The target was the protein with UniProt accession P30636, a thiamine pyrophosphokinase. Its binding site, a patch of β-strands and loops toward the C-terminal end of the chain, was paired here with a 120-residue nanobody.

Target sequence: MSKKLKPFEILEDSCASVCIWLNGEPTAISNRAENLWNKAKYRVATDGAVNEILKRKSFVEWPHIICGDFDSINKQIDTKNAKVVHLPDQDYTDLSKSVQWCLEQKTLTSWEFENIVVLGGLNGRFDHTMSTLSSLIRFVDSQTPVIVLDSRNLVLAVPTGDSNLDVNLEMTTKMCGIIPIVQKETIVSSIGLKYEMENLALEFGKLISTSNEVTTSQVFLKSSSSLIFSIELENWVYKLDSL

Starting nanobody: EVQLVESGGGLVQPGRSLTLSCAASGFTFSSYYYGWYRQAPGKQRELVAAIYESGKLYADSVRGRFTISRDNAKNSIYLQMNSLRPEDTALYYCARYTSGSWTSSGFDYWGQGTQVTVSS

Predicted complex (target, then binder):
């Protein structure tokens, strides 16, 4: 059965999302990201992100949840009215622990949401970017989609099998990549890309798809392993000026 | 020395077909992958199709009309072009692929090209 992926739903006014603000890199947060954060049904910040949220207090809402490992002697964080959640497991990243905790809230509490949106994790230290991609693959089969977003990029994992990906062509430059980051050969077929693949073997270190381009609002992908799909977001400021 | 020699180009009317051939010599043919690029006057060279063993990639503009194939016994790559359009007019190059992204400079050798002109 084909899986439907609707990653642009997070940008629609009616979407109920959890928004996770990872440890902040100041240049990763855009006006779009601030708006997503402010309208999120649940706002979850990692302990490293609190400082950046404080710097932006005139523009962004305070978190509902502050989570992390909170070293025993680390600086005291003024959490105000946010619930504090201790996630001490050192075998998993802040992103993986935060996502897992949010998913558990669907079954353990009355939390209702359709998507998990992650702000951050695509810039700064490169090893953290790789860890973000690893976490996306880890949660690829979750019934609740996990989408990572920064000022230029929307990134998600695509599962094994058949997937139909909804693309809002007005919100993207259409430039995209299909990255076979799982450590094995990945056979891909596609419909709706500028460069269509027919049982093409992709493998990190051999062949990857960069600088491809979506050509339709419905992209079909058949894959023998999980993939990372990235798509570049449109910069509306430049487009308006050129009119 | 490494050589890739294209042939089969020509002048054809819209809607007709052509088959391009690329004969390779000077290296172990089966150790590499191949693609067809084209360049129209005043435009940049663009990928048309590429082939790994049985896996294939096509530009959207030619999918369903063009078919790439290879014959390891004849050290040759082919491009079957059906339902040709004036927009397909270009110099067509055979290229040998080494690694990386197919939209990058991963191809290391190019033929001289064969001209395809689609005009009434």
């Amino acid at each position: 059965m084909s899986k439907k992926l609707k990653p642009f739903e997070i940008l629609e006014d009616s979407c109920a999302s959890v928004c996770i603000w990872l440890n902040g890199e100041p240049t990763a947060i855009s006006n779009r990201a601030e708006n997503l954060w402010n309208k999120a049904k649940y706002r979850v910040a990692t302990d490293g992100a609190v400082n950046e949220i404080l710097k932006r207090k005139s523009f962004v809402e305070w978190p509902h949840i502050i989570c992390g490992d909170f070293d025993s002697i680390n600086k005291q964080i003024d959490t105000k009215n946010a619930k504090v959640v201790h996630l001490p497991d050192q075998d998993y990243t802040d992103l993986s622990k935060s996502v897992q905790w949010c998913l558990e809230q669907k079954t353990l509490t009355s939390w209702e949401f359709e998507n998990i949106v992650v702000l951050g994790g695509l810039n700064g230290r490169f090893d953290h970017t790789m860890s973000t991609l690893s976490s996306l693959i880890r949660f690829v089969d979750s019934q609740t989609p996990v989408i990572v977003l920064d000022s230029r990029n929307l990134v998600l994992a695509v599962p094994t099998g058949d997937s139909n990906l909804d693309v809002n062509l007005e919100m993207t430059t259409k430039m995209c990549g299909i990255i076979p980051i799982v450590q094995k050969e990945t056979i891909v077929s596609s419909i709706g890309l500028k460069y269509e693949m027919e049982n093409l073997a992709l493998e990190f270190g051999k062949l990857i798809s960069t600088s491809n381009e979506v050509t339709t609002s419905q992209v079909f992908l058949k894959s023998s392993s999980s993939l990372i799909f990235s798509i570049e977001l449109e910069n509306w400021v430049y487009k308006l000026d050129s009119l | 020395e490494v050589q890739l020699v294209e042939s089969g180009g020509g002048l054809v009317q819209p809607g007709r077909s052509l088959t391009l051939s690329c004969a390779a010599s000077g290296f172990t043919f089966s150790s590499y992958y191949y693609g067809w690029y084209r360049q129209a006057p005043g435009k940049q060279r663009e990928l048309v199709a590429a082939i790994y063993e049985s896996g294939k990639l096509y530009a959207d503009s030619v999918r369903g009309r063009f078919t790439i194939s290879r014959d390891n016994a004849k050290n040759s790559i082919y491009l079957q072009m059906n339902s040709l359009r004036p927009e397909d007019t270009a110099l067509y190059y055979c290229a040998r692929y080494t690694s990386g992204s197919w939209t990058s400079s991963g191809f290391d050798y190019w033929g001289q090209g064969t001209q395809v002109t689609v005009s009434s």

Every structure and every change in binding below came from a computer model's assessment of the interface, and none was measured.

In the starting model, the nanobody's K56, Y58 and D60 formed backbone hydrogen bonds with the target's E198, E196 and K194, respectively. From CDR3, W102 nestled against target Y195, M197, L200, L207 and S209. In each round, a script made mutations in the baseline, the best design up to that point.

## Round 1: CDR2 positions 55, 58 and 59

G55V, Y58R and A59W together ranked far lower than the starting design and were discarded. Originally, the binder's G55 had grazed target E198, N199 and L200, Y58 had rested on E198, and A59 had lain against Y195. The mutant could not be placed on the target with any confidence. Larger side chains may have crowded the backbone pairing, but no single mutation could be blamed.

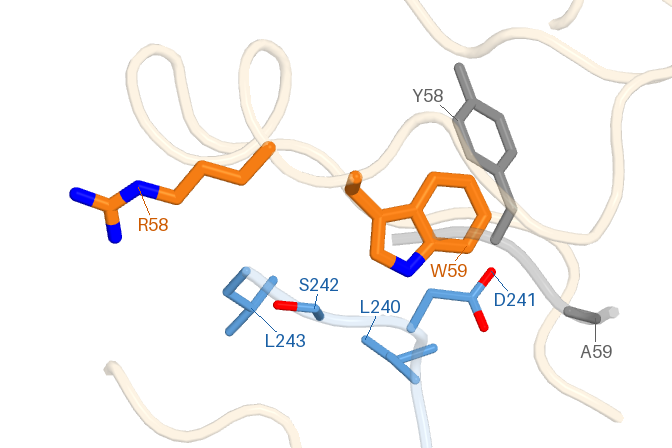
A59W and Y58R near target L240, D241, S242 and L243, with the old binder overlaid on the new pose, old side chains in gray, new ones in orange and target residues in blue. Throughout, dashed lines are the polar contacts of just the one model drawn; the text follows the consensus of the predictions, so the two can differ.

## Round 2: Lysine at 54, proline at 99

S54K with S99P left the ranking about the same, so the baseline stayed. In CDR2, S54 had only brushed target E198, whereas K54 made a salt bridge with E185 and a backbone hydrogen bond with A201. However, the pose shifted, and CDR3, now carrying the proline, lost hydrogen bonds to target K206 and T210. The gains and losses may have cancelled.

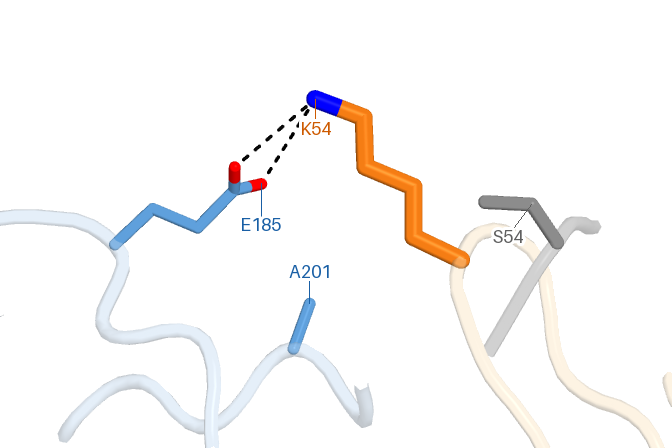
S54K beside target E185 and A201, with the old binder overlaid on the new pose.

## Round 3: A methionine and two acids

Y34M, S99E and T103D were predicted to stabilize the complex, and all three entered the baseline. The contacts did not readily explain why. M34 in CDR1 had no lasting partner, E99 only skimmed target K206, and D103 gave up the threonine's contacts with Y195, T210 and S211. Elsewhere, the binder's Y33 gained a hydrogen bond to the backbone of target A201, while G100 and S101 lost their bonds to K206 and T210.

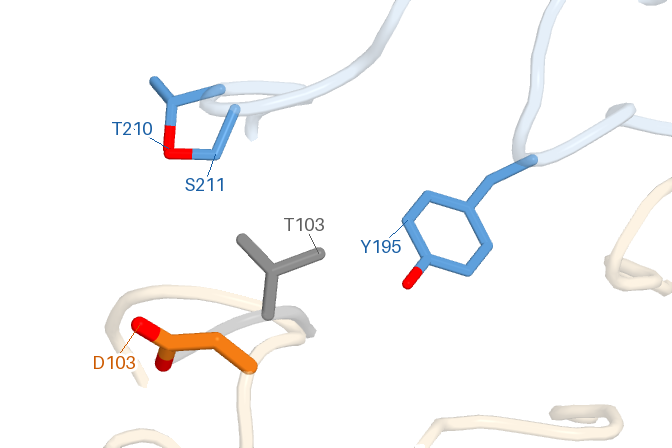
T103D beside target Y195, T210 and S211.

## Round 4: Positions 54, 63, 99 and 103

Combining S54Q and R63K with the reversions E99S and D103T gave a design expected to be a stronger binder. T103 regained its old contacts, and G100 and S101 hydrogen-bonded to target K206, I208 and T210. In the framework, K63 made a salt bridge with target E196, where the baseline's arginine had only packed. Q54, like the serine, hardly reached the target. Either the restored CDR3 contacts or the charge pair could have helped. The new baseline differed from the start by Y34M, S54Q and R63K.

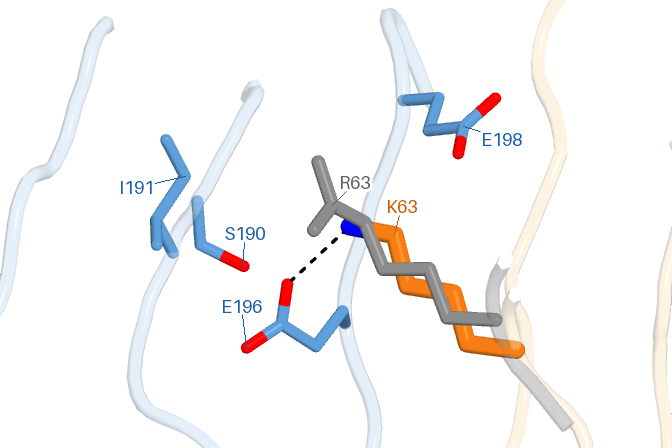
R63K among target S190, I191, E196 and E198.

## Round 5: Aspartate at 31, arginine at 63

S31D plus K63R was expected to reduce affinity, and neither was kept. Position 31 in CDR1 had no steady contact before or after, and R63 preserved the salt bridge with target E196. The binder's T103 slipped off target S211, a thin explanation for the decline.

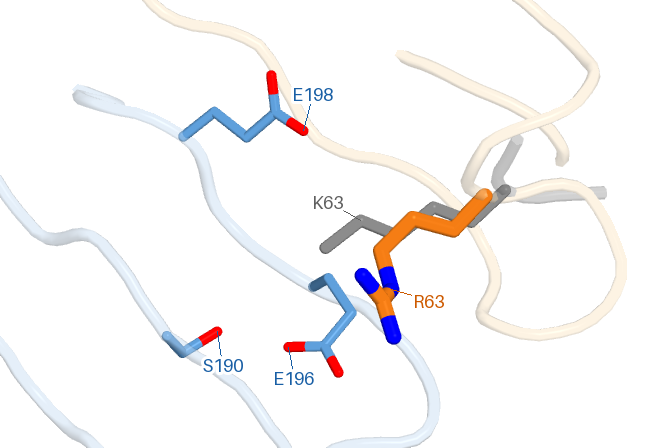
K63R with target S190, E196 and E198.

## Round 6: Arginine at 63 alone

K63R by itself also ranked lower and was dropped, suggesting that it could account for the previous result. Both side chains paired with target E196. Farther away, the binder's L57 lost its packing against M197, while S104 gained a hydrogen bond to T210. Lysine was favored in this background, for a reason that charge alone did not explain.

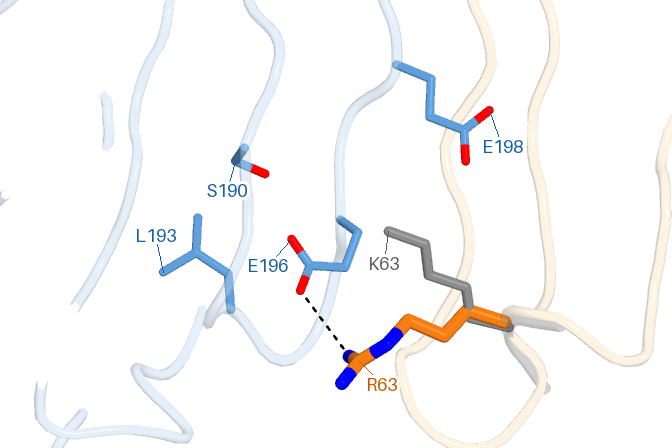
K63R near target S190, L193, E196 and E198.

## Round 7: Positions 54, 63 and 104

Q54K, K63R and S104P were predicted to destabilize the complex severely, leaving the baseline unchanged. Neither K54 nor P104 held a steady contact. Although R63 added a salt bridge to target E198 and W102 reached L202, the binder's G100 lost its backbone bonds to K206 and I208, and L57 again left M197. Proline restricts backbone geometry and may have distorted CDR3, though it was never tested alone.

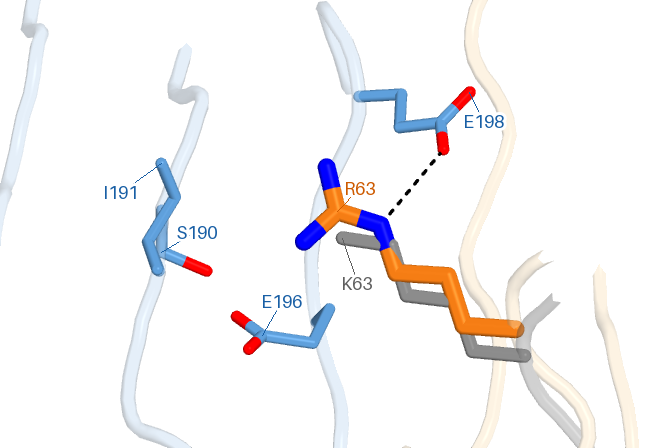
K63R alongside target S190, I191, E196 and E198.

## Round 8: Lysine at 54 alone

Q54K made little difference to predicted affinity and was not adopted. Like the glutamine, it merely brushed target E198, without the E185 salt bridge of round 2. In CDR3, W102 traded target L207 for N212, and T103 lost its hold on Y195 and T210.

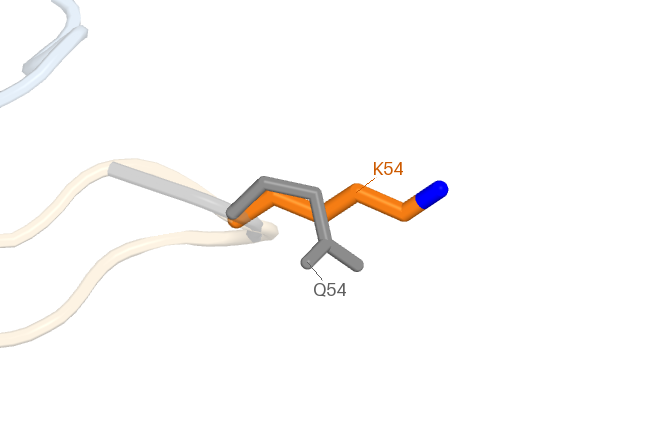
Q54K, with no target residue close enough to draw.

## Round 9: Positions 34, 54, 63 and 103

The variant with M34Y, Q54K, K63R and T103V ranked higher and became the baseline, now just S54K and T103V away from the start. This time K54 formed the salt bridge with target E185 and the backbone bond with A201. R63 added packing against target I191, while Y34 stayed off the interface.

V103 lost the threonine's contacts, and Y33 and L57 shed some of theirs, but the binder's Y52 settled onto target L200 and L207, and W102 onto I208. Since Q54K had been neutral alone and K63R unfavorable, their effects here probably depended on the accompanying mutations.

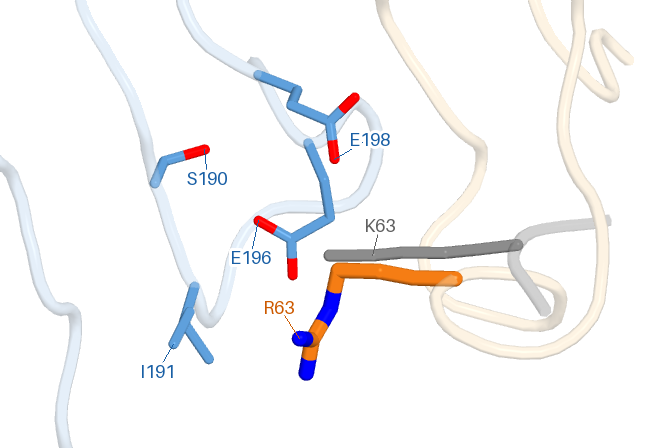
K63R and target residues S190, I191, E196 and E198.

## Round 10: Two threonines in CDR3

With S99T and V103T, the nanobody was expected to be a weaker binder, so both were set aside. Position 99 had no stable contact either way. T103 only grazed target Y195, T210 and S211, and neighboring W102 lost its hydrogen bond to the T210 backbone. Valine may have positioned the tryptophan better in this background, although S99T could also have been responsible.

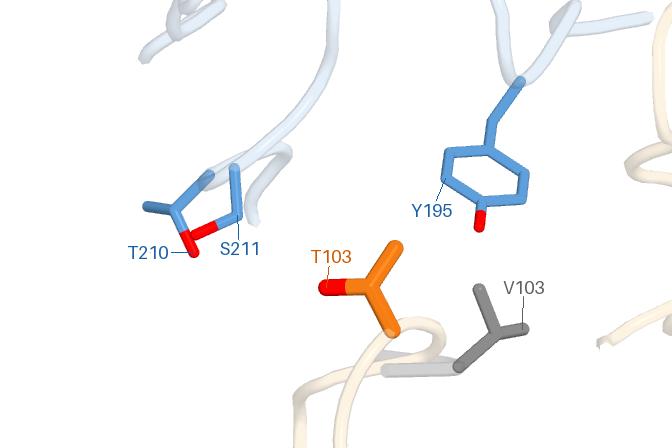
V103T near target Y195, T210 and S211.

## Round 11: Alanine at 33, threonine at 99

Y33A and S99T ranked far lower and were rejected. The baseline's Y33 had no steady target contact, and the new T99 only skimmed G205 and K206. Yet CDR2 rearranged: K54 lost its salt bridge to target E185, Y52 left L200 for A201, and the binder's E53 came close to the like-charged E185. The tyrosine ring may have supported the binding loops from within, though its role was not isolated.

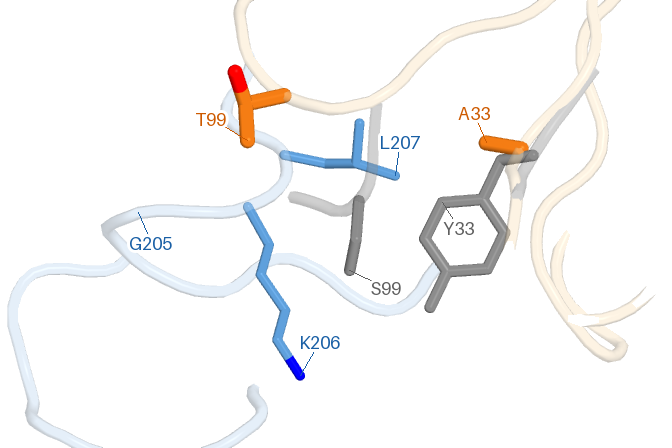
S99T and Y33A with target G205, K206 and L207, the old binder overlaid on the new pose.

## Round 12: Mutations in all three CDRs

S31D, A59V, Y97F, S101V and S105E were expected to enhance affinity slightly, and were carried forward. D31 and F97 had no lasting contacts. V59 and V101 lightly touched target K194 and L207, as their predecessors had, and E105 just reached T210. The binder's R63 lost its salt bridge with E196. Nothing in these contacts clearly accounted for the small gain.

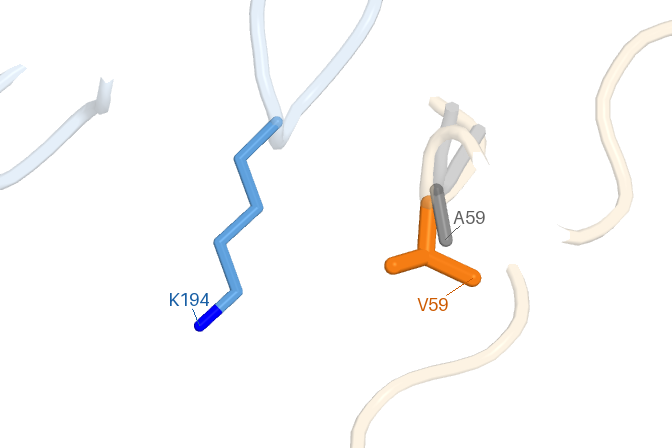
A59V beside target K194.

## Round 13: Isoleucine at 101

V101I ranked about level with the baseline, which kept its valine. The longer side chain still only brushed target L207, so its extra carbon apparently found little to grip. Elsewhere, the binder's S104 gained packing against Y195.

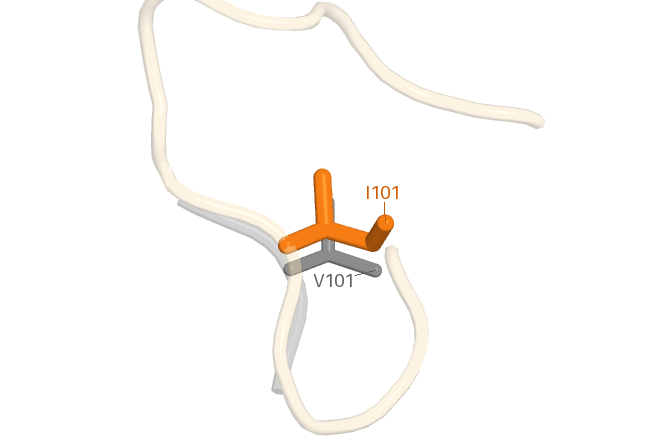
V101I, with no target residue near enough to show.

## Round 14: Asparagine at 54

K54N was predicted to leave the complex about as stable as before, and lysine stayed. Asparagine kept the packing and backbone bond with target A201 and replaced the E185 salt bridge with a hydrogen bond. A neutral polar side chain therefore seemed sufficient, although the binder's R63 also recovered its salt bridge with E196, which may have compensated.

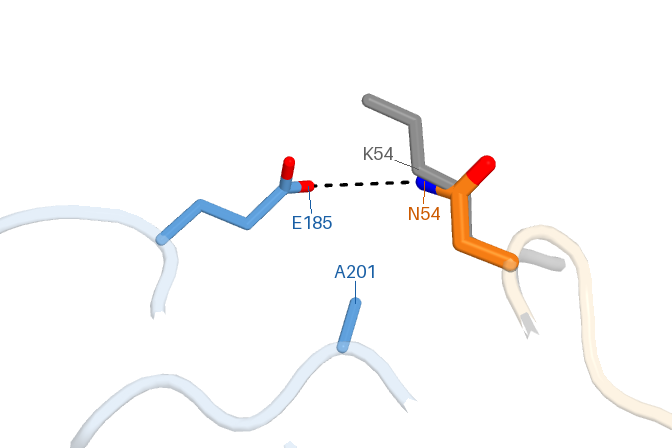
K54N beside target E185 and A201.

## What this target wants

The best design came from round 12 and ranked far higher than the start. It carried S31D, S54K, A59V, Y97F, S101V, T103V and S105E.

Final nanobody: EVQLVESGGGLVQPGRSLTLSCAASGFTFSDYYYGWYRQAPGKQRELVAAIYEKGKLYVDSVRGRFTISRDNAKNSIYLQMNSLRPEDTALYYCARFTSGVWVSEGFDYWGQGTQVTVSS

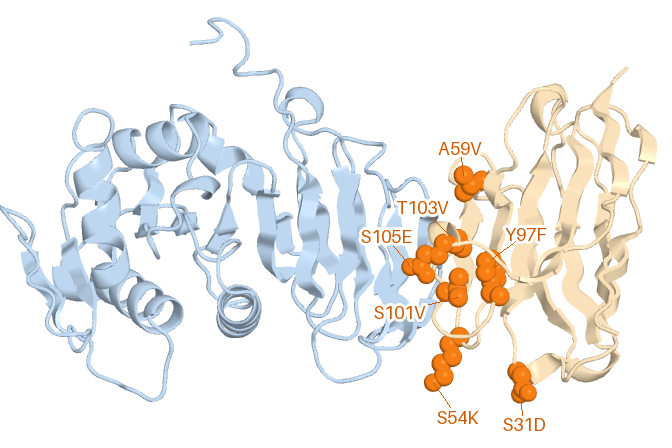
The final complex, with the target in pale blue, the binder in pale orange and side chains that differ from the start as orange spheres.

The predictions favored designs that kept two starting features. One was backbone pairing from binder positions 56, 58 and 60 to target E198, E196 and K194. The other was hydrophobic cover: W102 spread across target Y195, M197, L200 and L207 through T210, Y52 lay on L200 and L207, and L47, L57 and, in the final model, V103 met Y195.

Around that core, the models favored lysine or asparagine at binder position 54, where the pose let it reach target E185 and A201. Position 63 held a basic side chain beside target E196, with lysine preferred in the one direct comparison, although the best design used arginine. The predictions disfavored combinations that added bulk at binder positions 55 and 59 while replacing Y58, put proline at 104 or threonine at 99, or removed the ring of Y33.